# Maturing a Nanobody Against a Caulobacter Outer Membrane Protein, Mutation by Mutation

The target is an outer membrane protein from Caulobacter, and the binder is a nanobody.

Target sequence: MRPALLAAVLAITPSTLLAQTAEPTAPTLTVIGNGRVEAPADFAWLSFNLRGEGATSPDAVTALSANRGKLEASLAALAGKPALDVRSGTLSIREVRPKACVTNYAAPNLSTGECAVIGSVAVVGFQVKVTPAKRVGDVASLAAQLGAADVNVNNGGLAEDAALEDRAMREAITDAKRQAQVIAEASGGKLGSIVRIQDSQANAINSFAPPPPLPAPPVQNEWALSAVRLAAPLAMTPPPIVRTARVSVTYSLLP

Starting nanobody sequence: QVQLQESGGGLVQPGGSLRLSCAASGSTSIPSFMGWYRQVPGKERELVATITISGDTPFADSARGRFTISRGNAKNTVYLQMNNLKPEDTAVYYCWSAEGLDIYDLTWGQGTQVTVSS

The predicted pose of the binder on its target:
Amino acid sequence: MRPALLAAVLAITPSTLLAQTAEPTAPTLTVIGNGRVEAPADFAWLSFNLRGEGATSPDAVTALSANRGKLEASLAALAGKPALDVRSGTLSIREVRPKACVTNYAAPNLSTGECAVIGSVAVVGFQVKVTPAKRVGDVASLAAQLGAADVNVNNGGLAEDAALEDRAMREAITDAKRQAQVIAEASGGKLGSIVRIQDSQANAINSFAPPPPLPAPPVQNEWALSAVRLAAPLAMTPPPIVRTARVSVTYSLLP
Amino acid sequence: QVQLQESGGGLVQPGGSLRLSCAASGSTSIPSFMGWYRQVPGKERELVATITISGDTPFADSARGRFTISRGNAKNTVYLQMNNLKPEDTAVYYCWSAEGLDIYDLTWGQGTQVTVSS
């Protein structure tokens, strides 16, 4: 005897309203590992200015070209033939007037009288990559002897810089593990597996060793360094290249 | 401090020649530029000639084709060779020197009188 099959809708519903239930997270620890490695520089950078002075601007450029030619010839003649990558900057040509005429805007007759142009100066900057780095002092000294101004020895670098960075990273990870093992043991637990690694790379840091004490020339150096008349070059040892790495590592902590 | 001493001035007939000298002394450095100004009475000083200290640059003859500037062997002396002198060249001639890197201070000599008159 009938009646009526109502189709039971299979209400497969979740058994409960979904409140966001947070499971307690497994214990973890986070450490920051640091790595620091050094290597001798393979090359160094050198910068300086050459000047040409003349009664006229064409004469100043001619003098600058002559001074550049002398420098290039002398660099080519250096014993041991360091590898030089020479780059030049902007040429600047400037007319020279008496001090009173450059600091006073109200001097309209700049080509005649007491404010006439008394000469011209042409300047060009150079950057030189010197390989091997230990030769940078010899190149700097020669540049200074030949009339270069504002001679600066700049930071060097490595031909295989990525290898030094890799070593710094390996040291950072090793340091993080060492720290994490100490913390886990001191807490009465055991160090588990790595849960997360985050790389926090720091830029390279150059360490300068002070130059050795030398018999200094009489030191009135602000104007003496702009002169070509240095008695002897300072002996220089290029500083080592320093690479650092910093890593944040999260480990599971086991009972 | 640089001190400048001029010599070689005097009285000369039109068409004559004079050679002015200027010796620099008393400085710890050699001036970047040296040269000559002249001052005609009642007029402003005017630039006559300039020469560089390097000695490796070509000399500029800034005088009207009649004057030539040069340096002595030691570069602490400059000369002004004045040829075919005319009455309008009558003036006090001052040696000057300029030192500096970006801004140049001029030092002046005492001057030497040149008179061109028959």

Nothing here was tested at the bench: the structures, and every effect on binding, are a model's predictions.

## T50M/T57N

The first mutant changed two CDR2 residues of the starting design, the first parent. T50M/T57N was predicted to be strongly damaging, and the parent was kept. In the parent, the T50 side chain hydrogen-bonded to the backbone of the target's I118 and rested against A55 and I118, while T57 only grazed E53, D59 and A63. The model could not settle on a placement for the mutant. Methionine cannot make threonine's hydroxyl hydrogen bond, which may have contributed, but the two mutations were not separated.

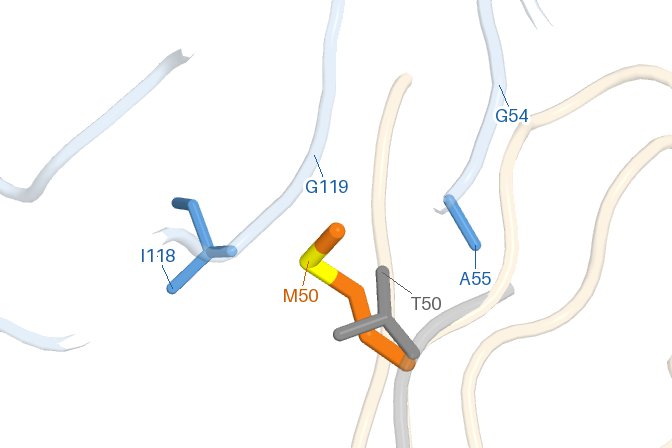
Close-up of T50M laid onto the parent's pose, with the old side chain in gray, the new one in orange and the target's G54, A55, I118 and G119 in blue. Each close-up shows one of several predicted models, with close polar atoms joined by dashes; some don't hold up in repeat predictions, and the text doesn't count them.

## L106R

L106 sits in CDR3, and here it became arginine in the same parent. The model predicted a strongly damaging effect, so the parent stayed. The leucine had packed against the target's P98, a contact between two greasy side chains. With arginine, no reliable placement emerged. A likely reason is that a charged chain is a poor substitute for a greasy one beside proline.

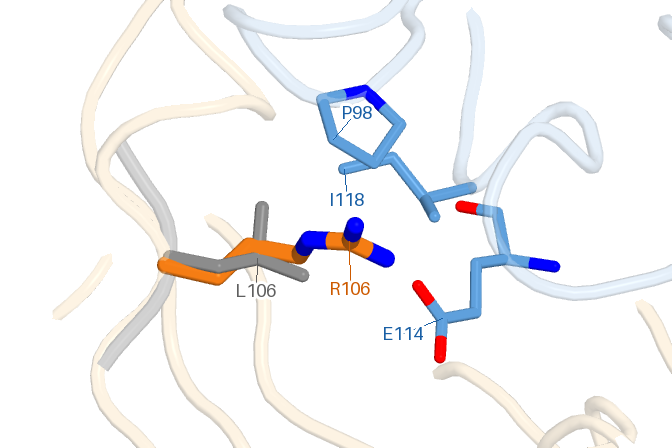
Close-up of L106R laid onto the parent's pose, with the target's P98, E114 and I118.

## T50I/Y104I

This mutant paired a CDR2 mutation with one in CDR3, again in the starting design. Together, T50I and Y104I were predicted to be strongly damaging, and neither was carried forward. T50 had supplied the side-chain hydrogen bond to the backbone of I118. Y104 had packed on the target's V96 and paired backbone to backbone with K99. No dependable pose was found for the double mutant. Isoleucine, like methionine, lacks the hydroxyl of T50, a plausible part of the loss, though Y104I may have mattered as much.

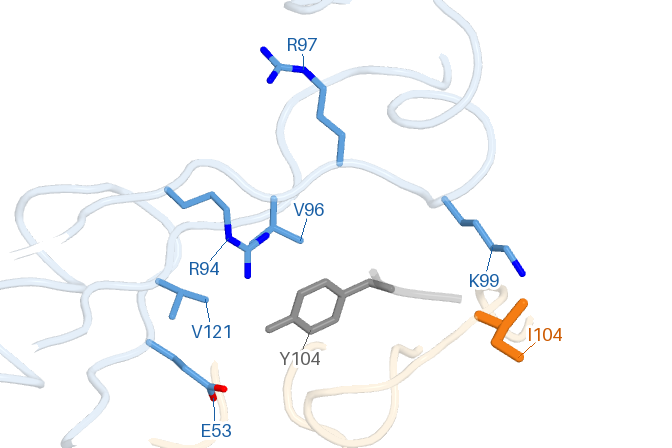
Close-up of Y104I laid onto the parent's pose, with the target's E53, R94, V96, R97, K99 and V121.

## S32F

In CDR1, the small S32 was replaced by phenylalanine. A strongly damaging effect was predicted, leaving the parent unchanged. The serine had made only slight contact with the target's E53, so little was there to lose. The mutant's placement was uncertain, and the simplest inference is that the much larger ring was hard to accommodate.

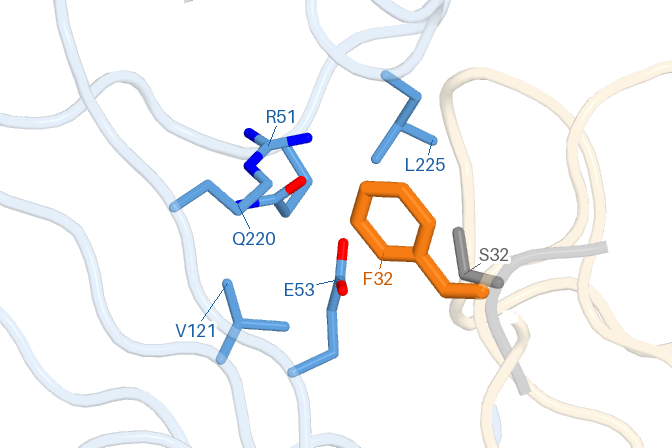
Close-up of S32F, with the target's R51, E53, V121, Q220 and L225.

## F33N/T57L

The next mutant joined F33N in CDR1 to T57L in CDR2. The pair was predicted to be strongly damaging, and the starting design remained the parent. F33 had packed on the target's E53, V96, G119 and V121, whereas T57 touched its neighbors only lightly. The model offered no trustworthy pose for the mutant. Asparagine is smaller and polar, so it probably could not replace the aromatic ring's contacts, but the share owed to T57L is unknown.

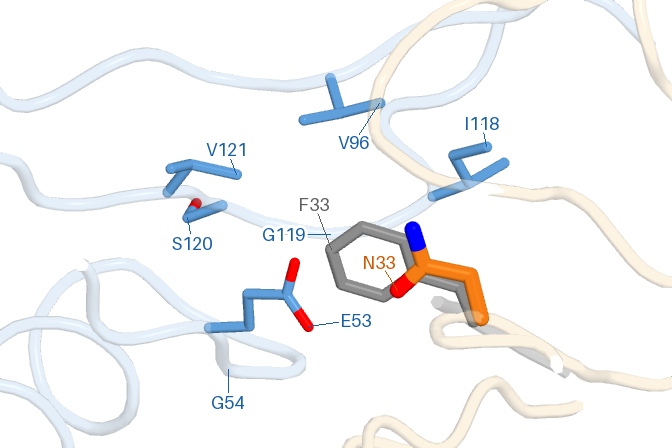
Close-up of F33N laid onto the parent's pose, with the target's E53, G54, V96, I118, G119, S120 and V121.

## F33Y

F33 was then changed alone, to tyrosine, which keeps the ring and adds a hydroxyl. Even this was predicted to be strongly damaging, and the parent stood. The original ring had lain against E53, V96, G119 and V121 of the target. Since the mutant had no well-defined pose, the contacts do not explain the result directly. The added polar group may have been unwelcome in a partly greasy site.

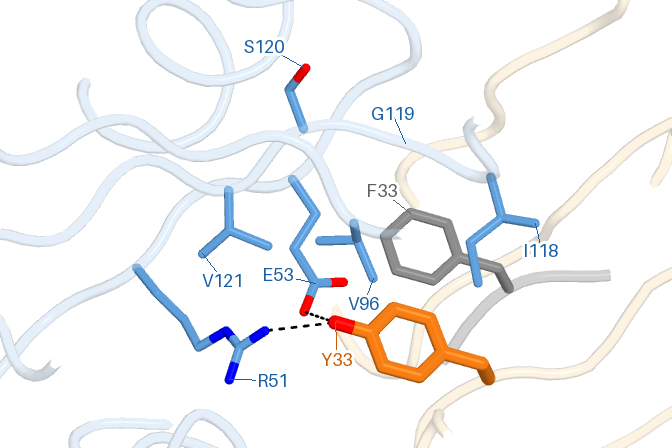
Close-up of F33Y, with the target's R51, E53, V96, I118, G119, S120 and V121.

## I53R

I53, in CDR2, became arginine. The mutation was predicted to be advantageous, and I53R was carried forward in a new parent. The isoleucine had made only marginal contact with the target's E53, while the arginine formed a salt bridge with it. Opposite charges probably account for the gain. One less favorable change came along: the nanobody's E44 now lay near the target's E114, which carries the same charge.

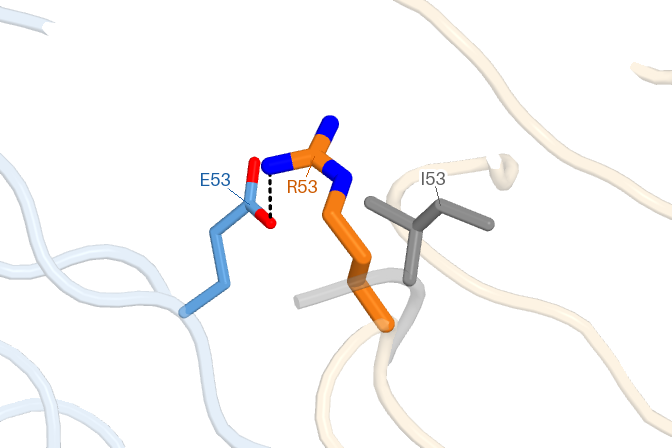
Close-up of I53R, with the target's E53.

## L106S

Position 106 was revisited in the I53R parent, this time with serine. The prediction was again strongly damaging, and L106 was retained. The leucine's packing on the target's P98 had no confident replacement in the mutant. Serine is small and polar, so it likely gave up most of that greasy contact.

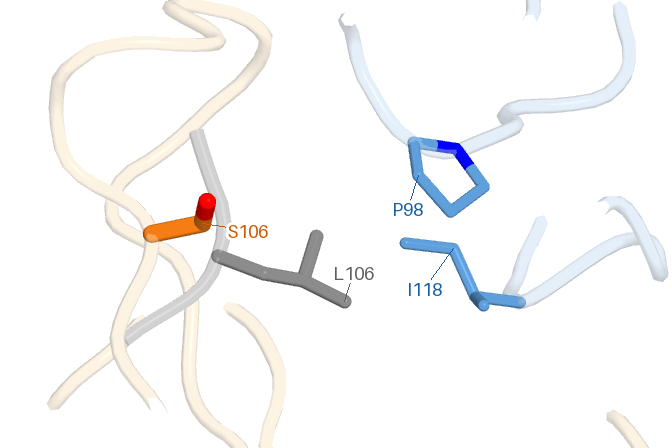
Close-up of L106S laid onto the parent's pose, with the target's P98 and I118.

## G100P

G100, in CDR3, was changed to proline in the I53R parent. By itself, this mutation was predicted to be damaging, though less severely than many before it, and it was not kept. The glycine had merely brushed the target's R51, and the mutant's pose was unclear. The contacts therefore leave the result unexplained. Proline does stiffen a backbone, which may have disturbed the loop.

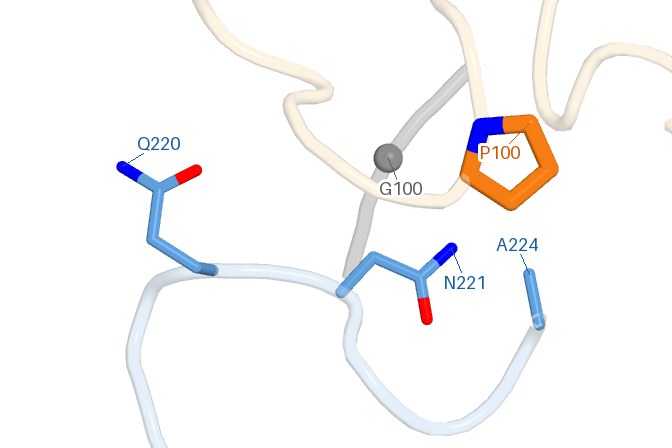
Close-up of G100P, with the target's Q220, N221 and A224.

## S32D

The CDR1 serine came up again, now as aspartate. S32D was predicted to be damaging, and the I53R parent was retained. In that parent, S32 hydrogen-bonded to the target's E53. Aspartate instead put a second negative charge near E53, and repulsion between them is the likely cause. The nanobody's L101 also lost its packing on the target's R51.

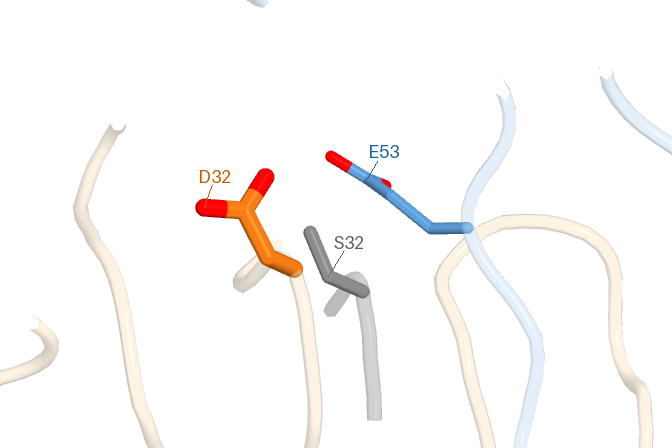
Close-up of S32D, with the target's E53.

## G100P/Y104D

Here G100P returned, accompanied by Y104D, another CDR3 mutation. The combination was predicted to be advantageous and became the new parent, now carrying I53R, G100P and Y104D.

Y104 had hydrogen-bonded to the target's R51 and packed on V96 and V121. D104 gave those up for a salt bridge with R94 and packing on K99, while keeping its backbone pairing with K99. P100 still only skimmed R51. The pose shifted too: I103 gained packing on V96 and L106 on I118, while F33 lost V96, T57 lost D59, and E44 moved away from E114.

An acid among basic target residues is a sensible explanation. Because G100P alone had been damaging, proline by itself cannot account for the gain, but Y104D was never tried without it.

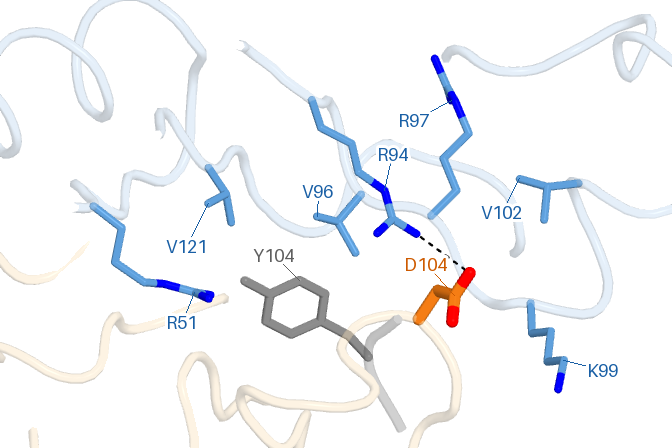
Close-up of Y104D, with the target's R51, R94, V96, R97, K99, V102 and V121.

## D105E/L106I

Two neighboring CDR3 residues were changed conservatively in the new parent. D105E/L106I was nonetheless predicted to be strongly damaging, and both original residues stayed. D105 had packed on the target's K99, and L106 on P98 and I118. The mutant could not be placed with confidence. Since glutamate keeps the acid and isoleucine keeps the greasy character, side-chain size and shape may have been at fault, but the two effects cannot be separated.

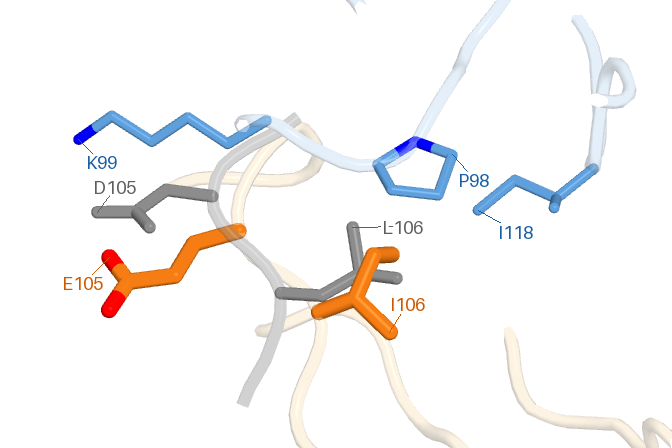
Close-up of D105E and L106I, with the target's P98, K99 and I118.

## P58K

P58, at the CDR2 end of the interface, was replaced by lysine. This was predicted to be advantageous, so P58K joined I53R, G100P and Y104D in the parent. The proline had no steady contact with the target. The lysine packed on A55 and I118, and its side chain hydrogen-bonded to the backbone of V117. Its longer, polar-tipped chain probably made both possible. Nearby, E46 gained packing on G113, and D56 hydrogen-bonded to the backbone of A55, although it also sat close to the like-charged D59.

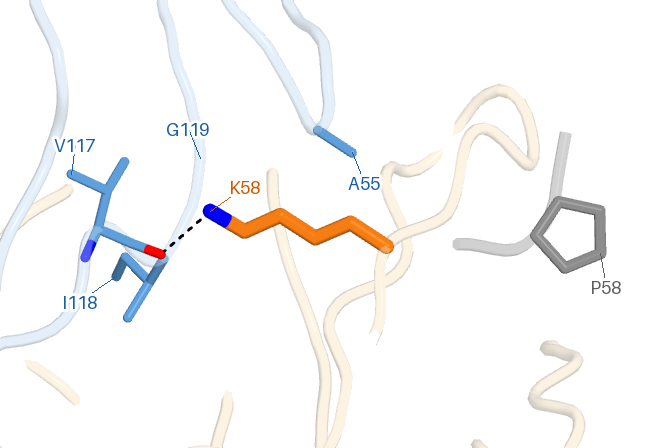
Close-up of P58K, with the old binder laid onto the new pose and the target's A55, V117, I118 and G119.

## L101E

The last mutation put glutamate in place of L101 in CDR3. It was predicted to be tolerated, with about the same binding as the parent, and was not carried forward. In this parent, L101 had only slight contact with the target's E222, and E101 had no steady contact at all. With so little at stake, a near-neutral result is unsurprising.

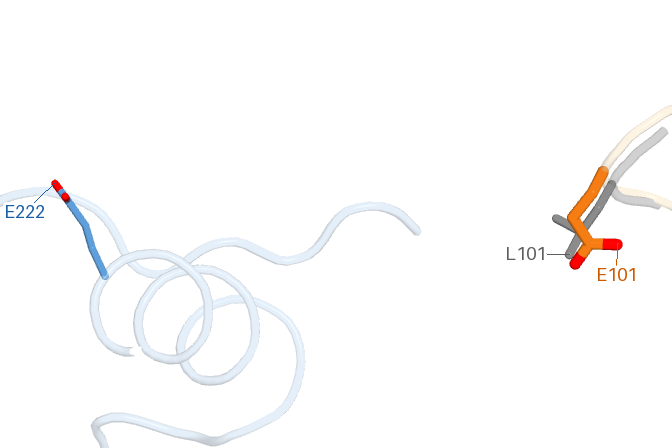
Close-up of L101E, with the target's E222.

## The final design

The best design overall was therefore the starting nanobody with I53R, P58K, G100P and Y104D. It was predicted to bind far better than the start, and its interface was modelled with moderate confidence.

Final nanobody sequence: QVQLQESGGGLVQPGGSLRLSCAASGSTSIPSFMGWYRQVPGKERELVATITRSGDTKFADSARGRFTISRGNAKNTVYLQMNNLKPEDTAVYYCWSAEPLDIDDLTWGQGTQVTVSS

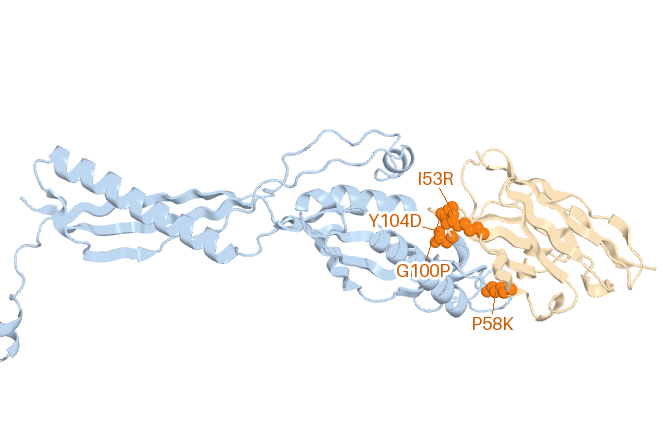
The whole final complex, with the target in pale blue, the binder in pale orange and the side chains that differ from the start as orange spheres.

## What this target wants from a binder

The predictions favor matching charge to charge. Position 53 gained from a basic side chain facing the target's E53, and position 104 appeared to suit an acid facing R94 and K99, though that was seen only alongside G100P. A second acid near E53, as in S32D, is best avoided. Position 32 seems to want a small, neutral, polar residue, since bulky phenylalanine fared badly as well.

The greasy anchors call for restraint. F33 is best left as phenylalanine, as even tyrosine was predicted to be strongly damaging. L106 should stay leucine against P98 and I118: arginine and serine both failed in the model, and isoleucine did so alongside D105E. D105 is safest unchanged beside K99, though its own contribution was not isolated.

In CDR2, threonine at 50 looks worth keeping for its hydrogen bond to I118, but both of its replacements were tested with a second mutation. Position 58 rewards a long chain that can pack and also hydrogen-bond, as lysine did. Position 57 remains unresolved. Proline at 100 is advisable only together with D104, and position 101 appears free to vary, at least to glutamate.